# Fitting a nanobody to an acyl-CoA thioesterase

How can a binder cover greasy side chains while also satisfying the charges and backbone groups beside them? That is the problem at this site on an acyl-CoA thioesterase from an unclassified Mesonia, where strands and loops mix hydrophobic and polar residues.

Target sequence: MRRSKHVALTPLQSECKIRVRFKDCDPLQIVWHGNYLVYFEDGREAFNKKYGLDYSAIYEQEGFSLPIVQSFCEHQYSLKYGDTATVKVFLCENQAAKIHFKYEIYNQHEQLCCVGETIQVFVYKRNVDKQNELSLVIPEFYRSWQKKYQLC

Starting nanobody: QVQLQESGGGLVQAGGSLRLSCAASRSDFGFVFSNWYRQPPGMQRELVATILITGLIAYADSVKGRFTISRDRARNTVYLQMNSLKPEDTGVYYCNAENLEGVYSGLQNYWGQGTQVTVSS

Computed backbone of the complex, before any changes:
């Protein structure tokens, strides 16, 4: 491993709890690896609710969508049917036109089960019959949000 | 360790063209976010173009319509085609790439050494 630097975090974070359901699991009652990305989404939605980053409102009011461009996930301990998982989401420091999240998922025994990161970008939704436009700079709505939380 | 290497810079008269290339030292390097920056003399480095692995592209207003960023997947190379060059385009051009490489690594930034572009009037 290149001796990589740890991720620089902002003070903004959230958590939510989820119950591992039967449908999340393979026949051995262990969570199928793809569902960890769904758990990341649950955590991200909790973060967005806590800090006022509602995707629907942003799209309607500002015309932007926030697609994920890259996801990374590393599994360290299995979640099982019936477990209660805690999904922690941390906003990472970033000065570019991106949103960088870190994720940690723990079971009810505080064992770290999964870690991950996602990167989102800002895409302006042009009016009908036009291609979407990637924003090179941080949009004003997001810069304002950053100032509200003392991130810039 | 991944190293980025730019090529294609030089001296050109106003109205001319240059094509910059950026290659990684590792042939399987994933260009997830690929950027071209420039640093004009005595000024701060500025982002001029970006291309995402998804194919989305953005340009700074000062270069729209004149510069084209592209990626050759077969050569794993990112290009900046610069047309209708102006003296104000003079500066050092840097290739930059950004990837998530693993847990606790964060968003990794890779920079080239820079290539000089000089546009004479």
């Amino acid at each position: 491993m290149r001796r990589s630097k740890h991720v620089a975090l902002t003070p903004l974070q959230s958590e939510c709890k989820i119950r591992v359901r039967f449908k999340d699991c393979d026949p051995l009652q262990i969570v199928w690896h793809g569902n960890y990305l769904v758990y990341f989404e649950d955590g991200r939605e909790a973060f967005n609710k806590k800090y006022g980053l509602d995707y629907s409102a942003i799209y309607e009011q500002e015309g932007f969508s926030l697609p994920i461009v890259q996801s990374f996930c590393e599994h360290q301990y299995s979640l099982k049917y019936g477990d209660t998982a805690t999904v922690k989401v941390f906003l990472c420091e970033n000065q570019a036109a991106k949103i960088h999240f870190k994720y940690e998922i723990y079971n009810q025994h505080e064992q770290l089960c999964c870690v991950g990161e996602t990167i989102q970008v800002f895409v302006y939704k042009r009016n009908v019959d036009k291609q979407n436009e990637l924003s090179l700079v941080i949009p004003e709505f997001y810069r304002s949000w950053q100032k509200k939380y003392q991130l810039c | 360790q991944v190293q980025l290497q730019e090529s294609g810079g030089g001296l050109v008269q106003a109205g001319g063209s240059l094509r910059l290339s950026c290659a990684a030292s590792r042939s399987d390097f994933g260009f997830v976010f690929s950027n071209w920056y420039r640093q004009p003399p005595g000024m701060q480095r500025e982002l001029v173009a970006t291309i995402l692995i998804t194919g989305l592209i953005a340009y700074a207003d000062s270069v729209k319509g004149r510069f084209t960023i592209s990626r050759d997947r077969a050569r794993n190379t990112v290009y900046l085609q610069m047309n209708s060059l102006k003296p104000e385009d003079t500066g050092v051009y840097y290739c930059n790439a950004e990837n998530l490489e693993g847990v606790y690594s964060g968003l990794q930034n890779y920079w080239g050494q820079g290539t000089q572009v000089t546009v004479s009037s």

Numbering runs sequentially along each chain, without an antibody scheme. All structures and binding effects here come from computation, and none is an experimental result. Every mutation is made in the nanobody, and each mutant is compared with its parent, the best design so far.

## 1. L52Y

Problem: What happens when L52Y puts an aromatic ring in CDR2?

Solution: Predicted affinity decreases sharply. L52 rests against target V121 and L134, whereas the mutant has no reliable docking position. Tyrosine may be too large or too polar for this patch.

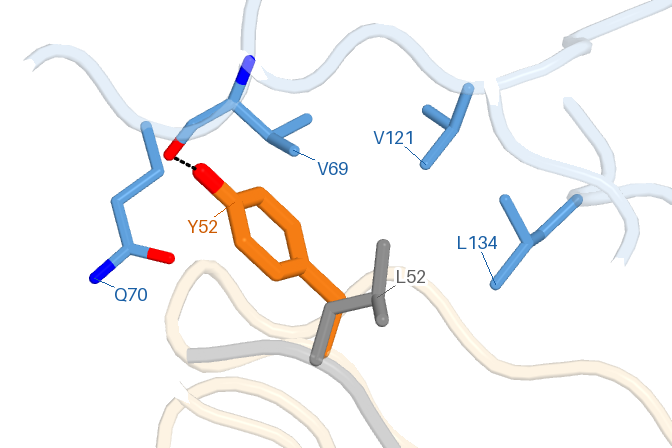
L52Y near target V121 and L134, with the old side chain gray, the new one orange and target residues blue. The close-ups each come from a single predicted structure, whose polar contacts are dashed; only those that persist from model to model count as bonds in the text.

## 2. A58P

Problem: How does proline fare in CDR2, as A58P?

Solution: It comes out far behind in the prediction. A58 touches target L134 and L136, but the mutant cannot be placed confidently. Proline's ring may crowd these leucines or distort the binder's backbone.

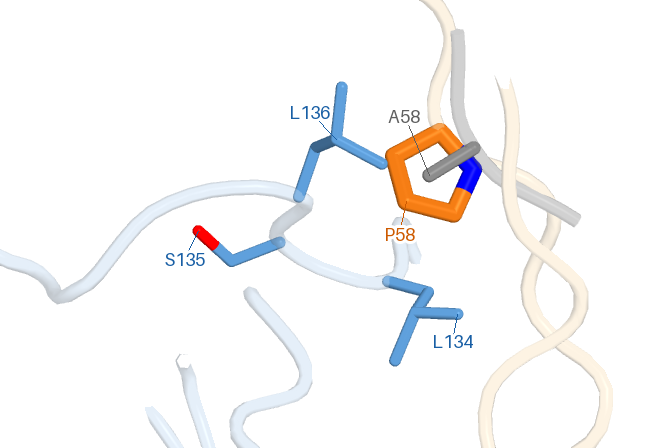
A58P, overlaid on the parent's pose, near target L134 and L136.

## 3. L100Y

Problem: Does L100Y, a larger side chain in CDR3, help or hurt?

Solution: It is expected to hurt greatly. L100 nestles among target Q70, F72, E117 and I119 and hydrogen-bonds to Q70 through its backbone. The mutant's placement is uncertain, perhaps because tyrosine does not fit leucine's space.

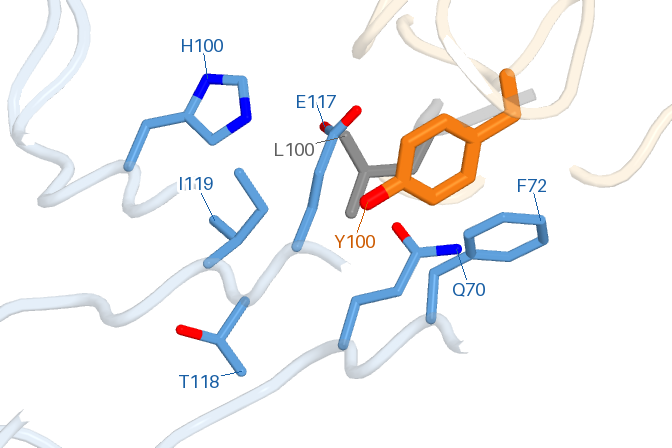
L100Y among target Q70, F72, E117 and I119.

## 4. T50H

Problem: What does T50H, a polar ring in CDR2, do?

Solution: Predicted affinity falls steeply. T50 lies against target L136, and with histidine no trustworthy complex emerges. The bigger ring probably suits this hydrophobic neighbor poorly.

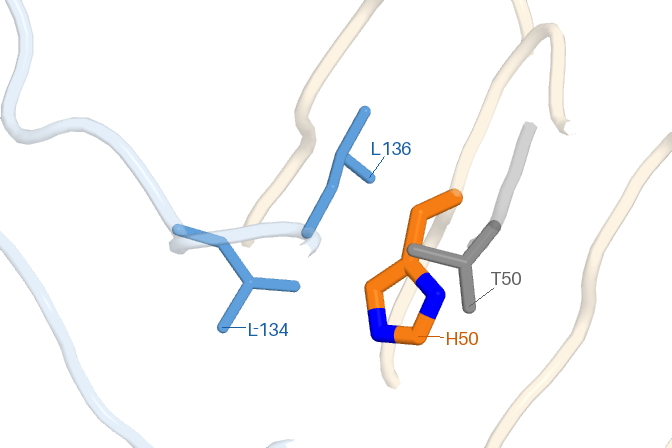
T50H near target L134 and L136.

## 5. Q108Y

Problem: What follows from Q108Y, late in CDR3?

Solution: Predicted affinity is essentially unchanged, so the parent stays. Q108 has no consistent partner, while tyrosine leans on target R3 and binder V32 reaches target V69. These additions apparently contribute little.

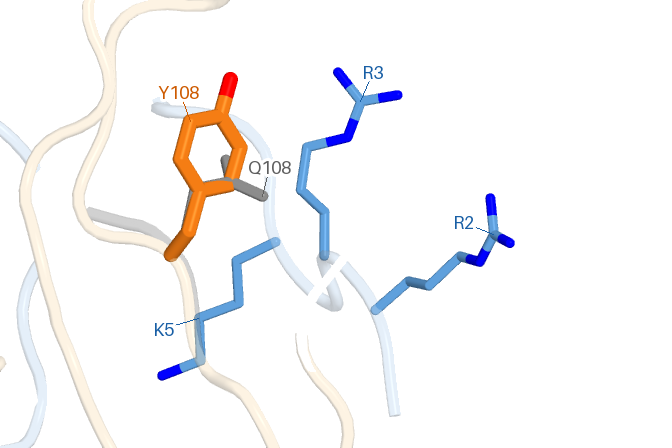
Q108Y near target R2, R3 and K5.

## 6. L107V

Problem: How does L107V, shortening a CDR3 side chain, compare?

Solution: The mutant comes out behind in the prediction. Leucine sits against target I119, whereas valine only grazes target K5, H100 and I119. The missing carbon likely costs hydrophobic contact.

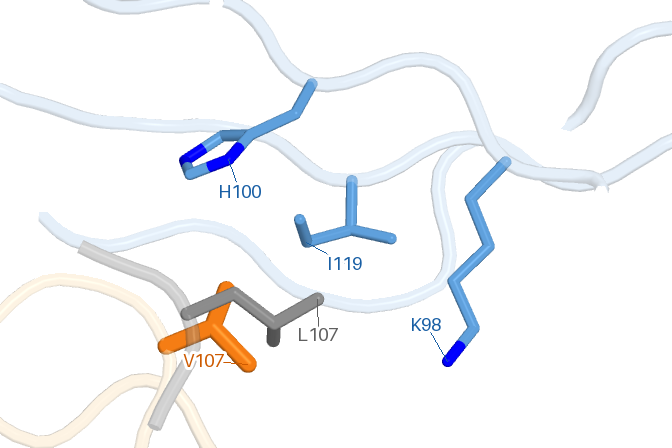
L107V near target K98, H100 and I119.

## 7. L56I

Problem: What comes of L56I, which moves a branch point in CDR2?

Solution: It is expected to hurt. Both isomers press on target L134, so the contacts do not explain the difference.

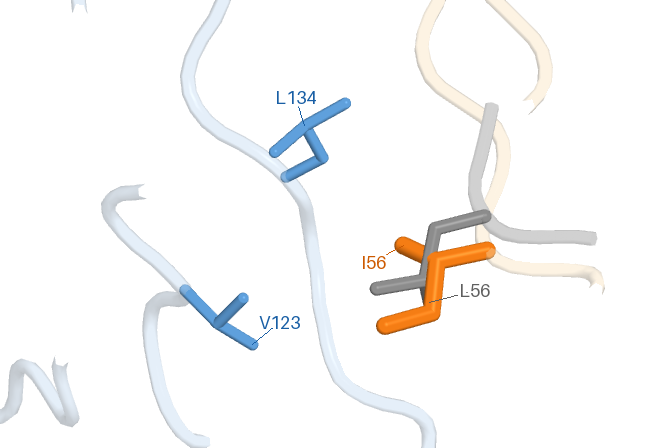
L56I near target V123 and L134.

## 8. A58I

Problem: What is the effect of A58I, a branched hydrophobic residue in CDR2?

Solution: Predicted affinity drops a long way. Alanine's fit against target L134 and L136 gives way to an uncertain pose. Isoleucine matches them chemically, so size is the likelier obstacle.

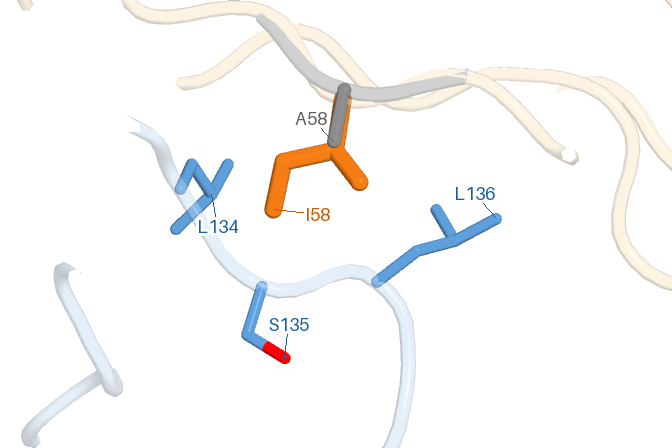
A58I, overlaid on the parent's pose, near target L134 and L136.

## 9. G106E

Problem: Does G106E, adding an acid to CDR3, help or hurt?

Solution: It is expected to hurt badly. G106 skims target V7, H100 and E117, and the mutant finds no dependable position. Glutamate may lack room, repel E117 or restrict a backbone that needs glycine.

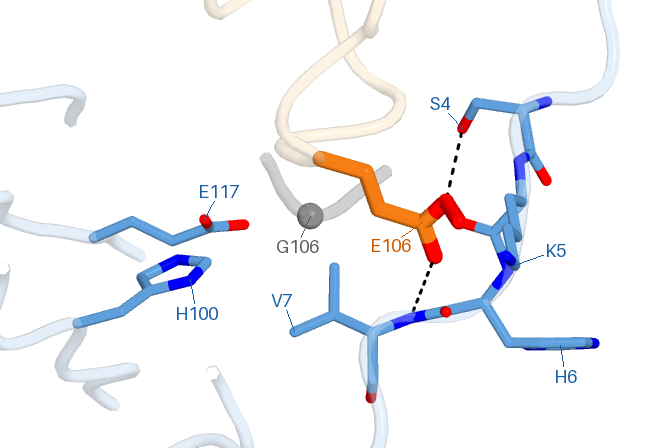
G106E near target V7, H100 and E117.

## 10. L100T

Problem: How does a small polar residue fare in CDR3, as L100T?

Solution: It falls far behind in the prediction. Leucine's packing on target Q70, F72, E117 and I119 is replaced by no convincing arrangement. With tyrosine also disfavored, both shape and hydrophobicity seem to matter.

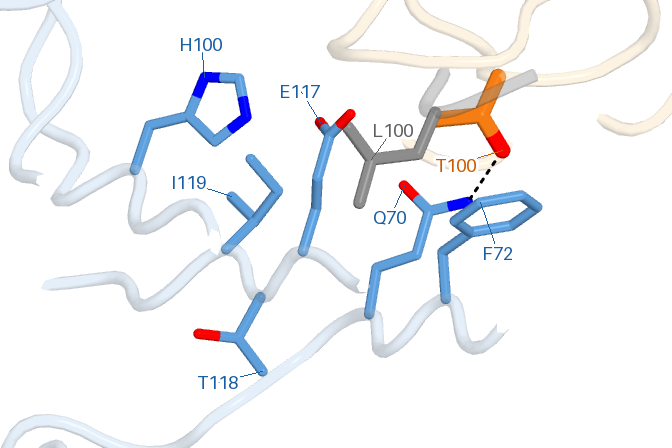
L100T among target Q70, F72, E117 and I119.

## 11. A58Y

Problem: What does an aromatic ring do in CDR2, as A58Y?

Solution: Predicted affinity decreases greatly. Where alanine meets target L134 and L136, tyrosine yields no reliable complex. Together with proline and isoleucine, this suggests a cramped position.

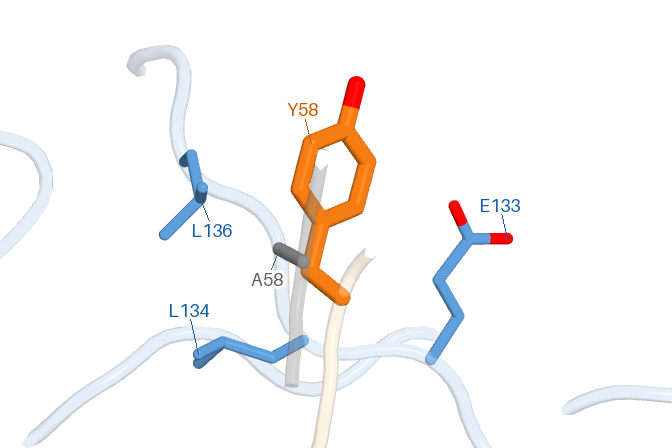
A58Y near target E133, L134 and L136.

## 12. V32L

Problem: What happens when V32L lengthens a CDR1 side chain?

Solution: The mutant comes out behind in the prediction. V32 touches target Q70, and leucine also reaches target V69 and I119. Binder N99 gains a hydrogen bond to target Q70 and binder L107 meets target K98, but binder F33 loses V69. Displacing that ring may outweigh the gains.

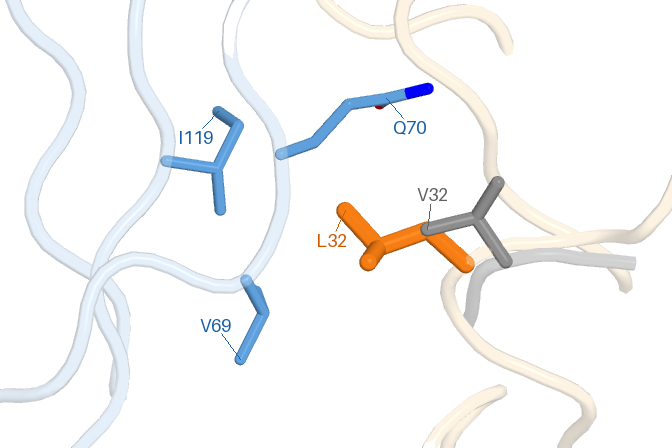
V32L near target V69, Q70 and I119.

## 13. V103R

Problem: How does V103R, a positive charge in CDR3, compare?

Solution: Predicted affinity increases, making this the new parent. Valine packs against target E74 and V115, while arginine merely brushes target F72. The benefit may be indirect: binder Y104 now settles against target V115 and E104, hydrogen-bonding to the latter.

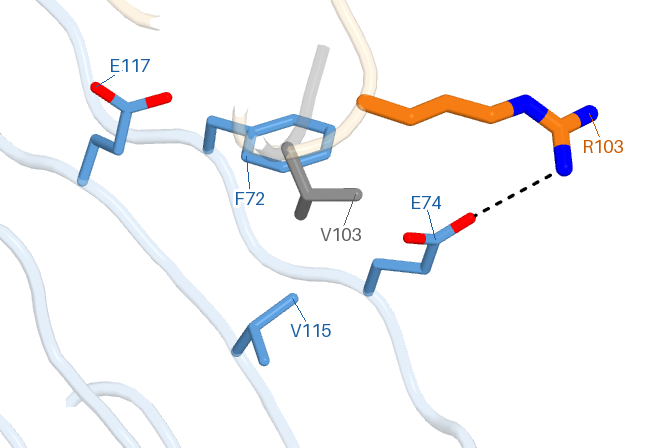
V103R near target F72, E74 and V115.

## 14. L100H

Problem: What does L100H, an imidazole ring in CDR3, do?

Solution: It is expected to hurt severely. Leucine's seat among target Q70, F72, E117 and I119 again gives way to a doubtful pose. Every replacement tried is more polar and differently shaped, and either could be responsible.

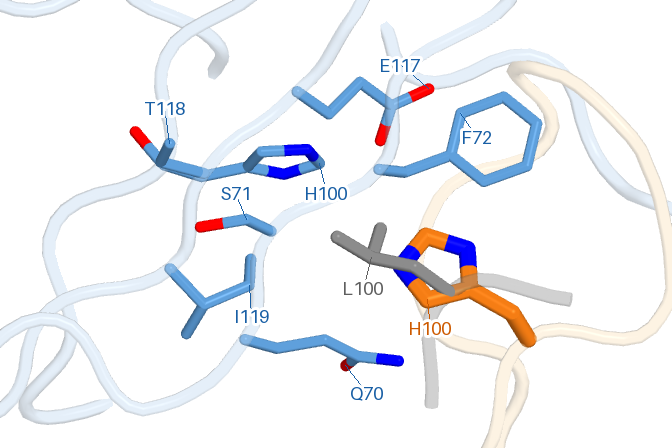
Binder L100H among target Q70, F72, E117 and I119.

## 15. A58G

Problem: What follows when A58G removes a CDR2 side chain?

Solution: It is expected to help, and is carried forward alongside V103R. Glycine makes only faint contact with target L134 and L136, where alanine packed, but binder I57 gains a backbone-to-backbone hydrogen bond with L134. Binder T50 shifts from L136 to L134 and binder L56 reaches target V123, although binder Y104 stops packing on target E104. Removing the methyl probably lets the backbones approach, consistent with the losses from larger residues.

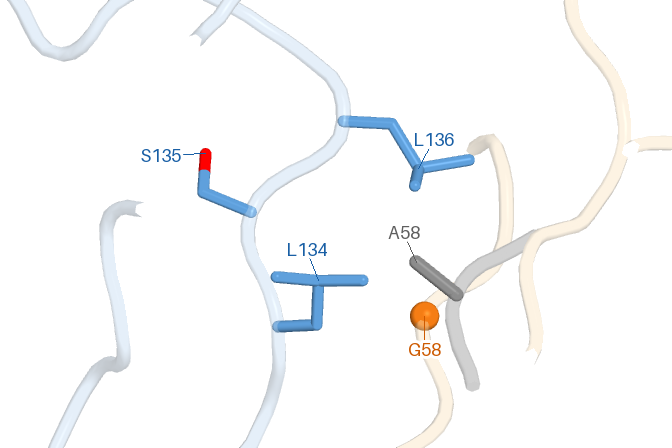
A58G near target L134, S135 and L136.

## 16. S105E

Problem: Does S105E, adding an acid to CDR3, help or hurt?

Solution: It comes out ahead in the prediction and joins the parent. Glutamate keeps serine's backbone hydrogen bond to target E117 and adds a hydrogen bond to target S4. Binder N99 also bonds to target Q70. The longer side chain plausibly anchors the loop to the target's basic N-terminal segment.

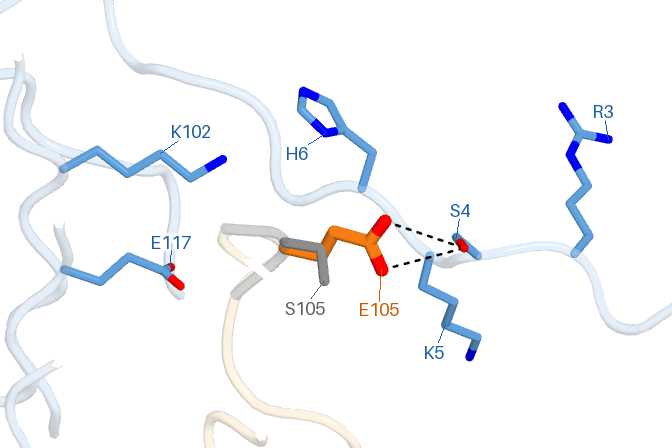
S105E near target R3, S4 and E117.

## 17. F33L

Problem: How does F33L, trading a CDR1 ring for leucine, fare?

Solution: Predicted affinity decreases sharply, and the parent stays. F33 spans target V69, K98, I119 and V121, but leucine retains only K98. Binder Y104 also loses its packing on target F72 and its hydrogen bonds to target K102 and Y103. Binder L100 gains F72, and salt bridges form from binder R103 and E105 to target E74 and R3, respectively. These apparently cannot replace the ring's broad coverage.

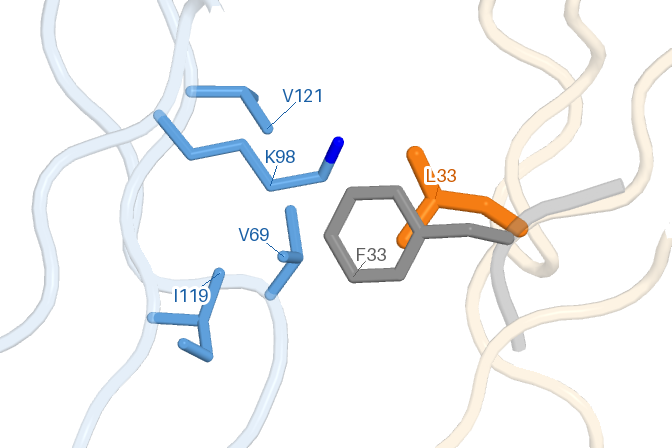
F33L among target V69, K98, I119 and V121.

## What this target wants

The best design is A58G+V103R+S105E. It comes out far ahead of the start in the prediction, with a confidently modelled interface.

Final nanobody: QVQLQESGGGLVQAGGSLRLSCAASRSDFGFVFSNWYRQPPGMQRELVATILITGLIGYADSVKGRFTISRDRARNTVYLQMNSLKPEDTGVYYCNAENLEGRYEGLQNYWGQGTQVTVSS

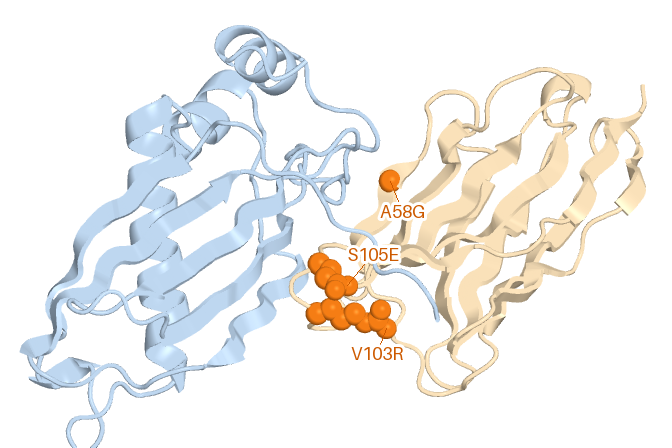
The final complex, with the target pale blue, the binder pale orange and the mutated side chains as orange spheres.

On the target's strands, the predictions favor closely fitted hydrophobic side chains from the binder: a broad ring at F33, a compact valine at 32 and leucines at 100 and 107. Along the target loop bearing L134, they favor binder T50, L52 and L56, with glycine at 58 apparently allowing backbone pairing.

Polar contacts complete the modelled interface. Binder Y104, E105 and G106 hydrogen-bond through their backbones to target E117, and the acid at 105 reaches target S4. Arginine is preferred to valine at binder 103, perhaps by letting Y104 settle, despite lying near the like-charged target R2. Salt bridges from binder K64 and E98 to target E133 and K98 persist but are untested.

The predictions argue against bulk at binder 50, 52 and 58, glutamate at 106, polar replacements at 100, and smaller side chains at 33 and 107. Extra contacts alone do not ensure higher predicted affinity.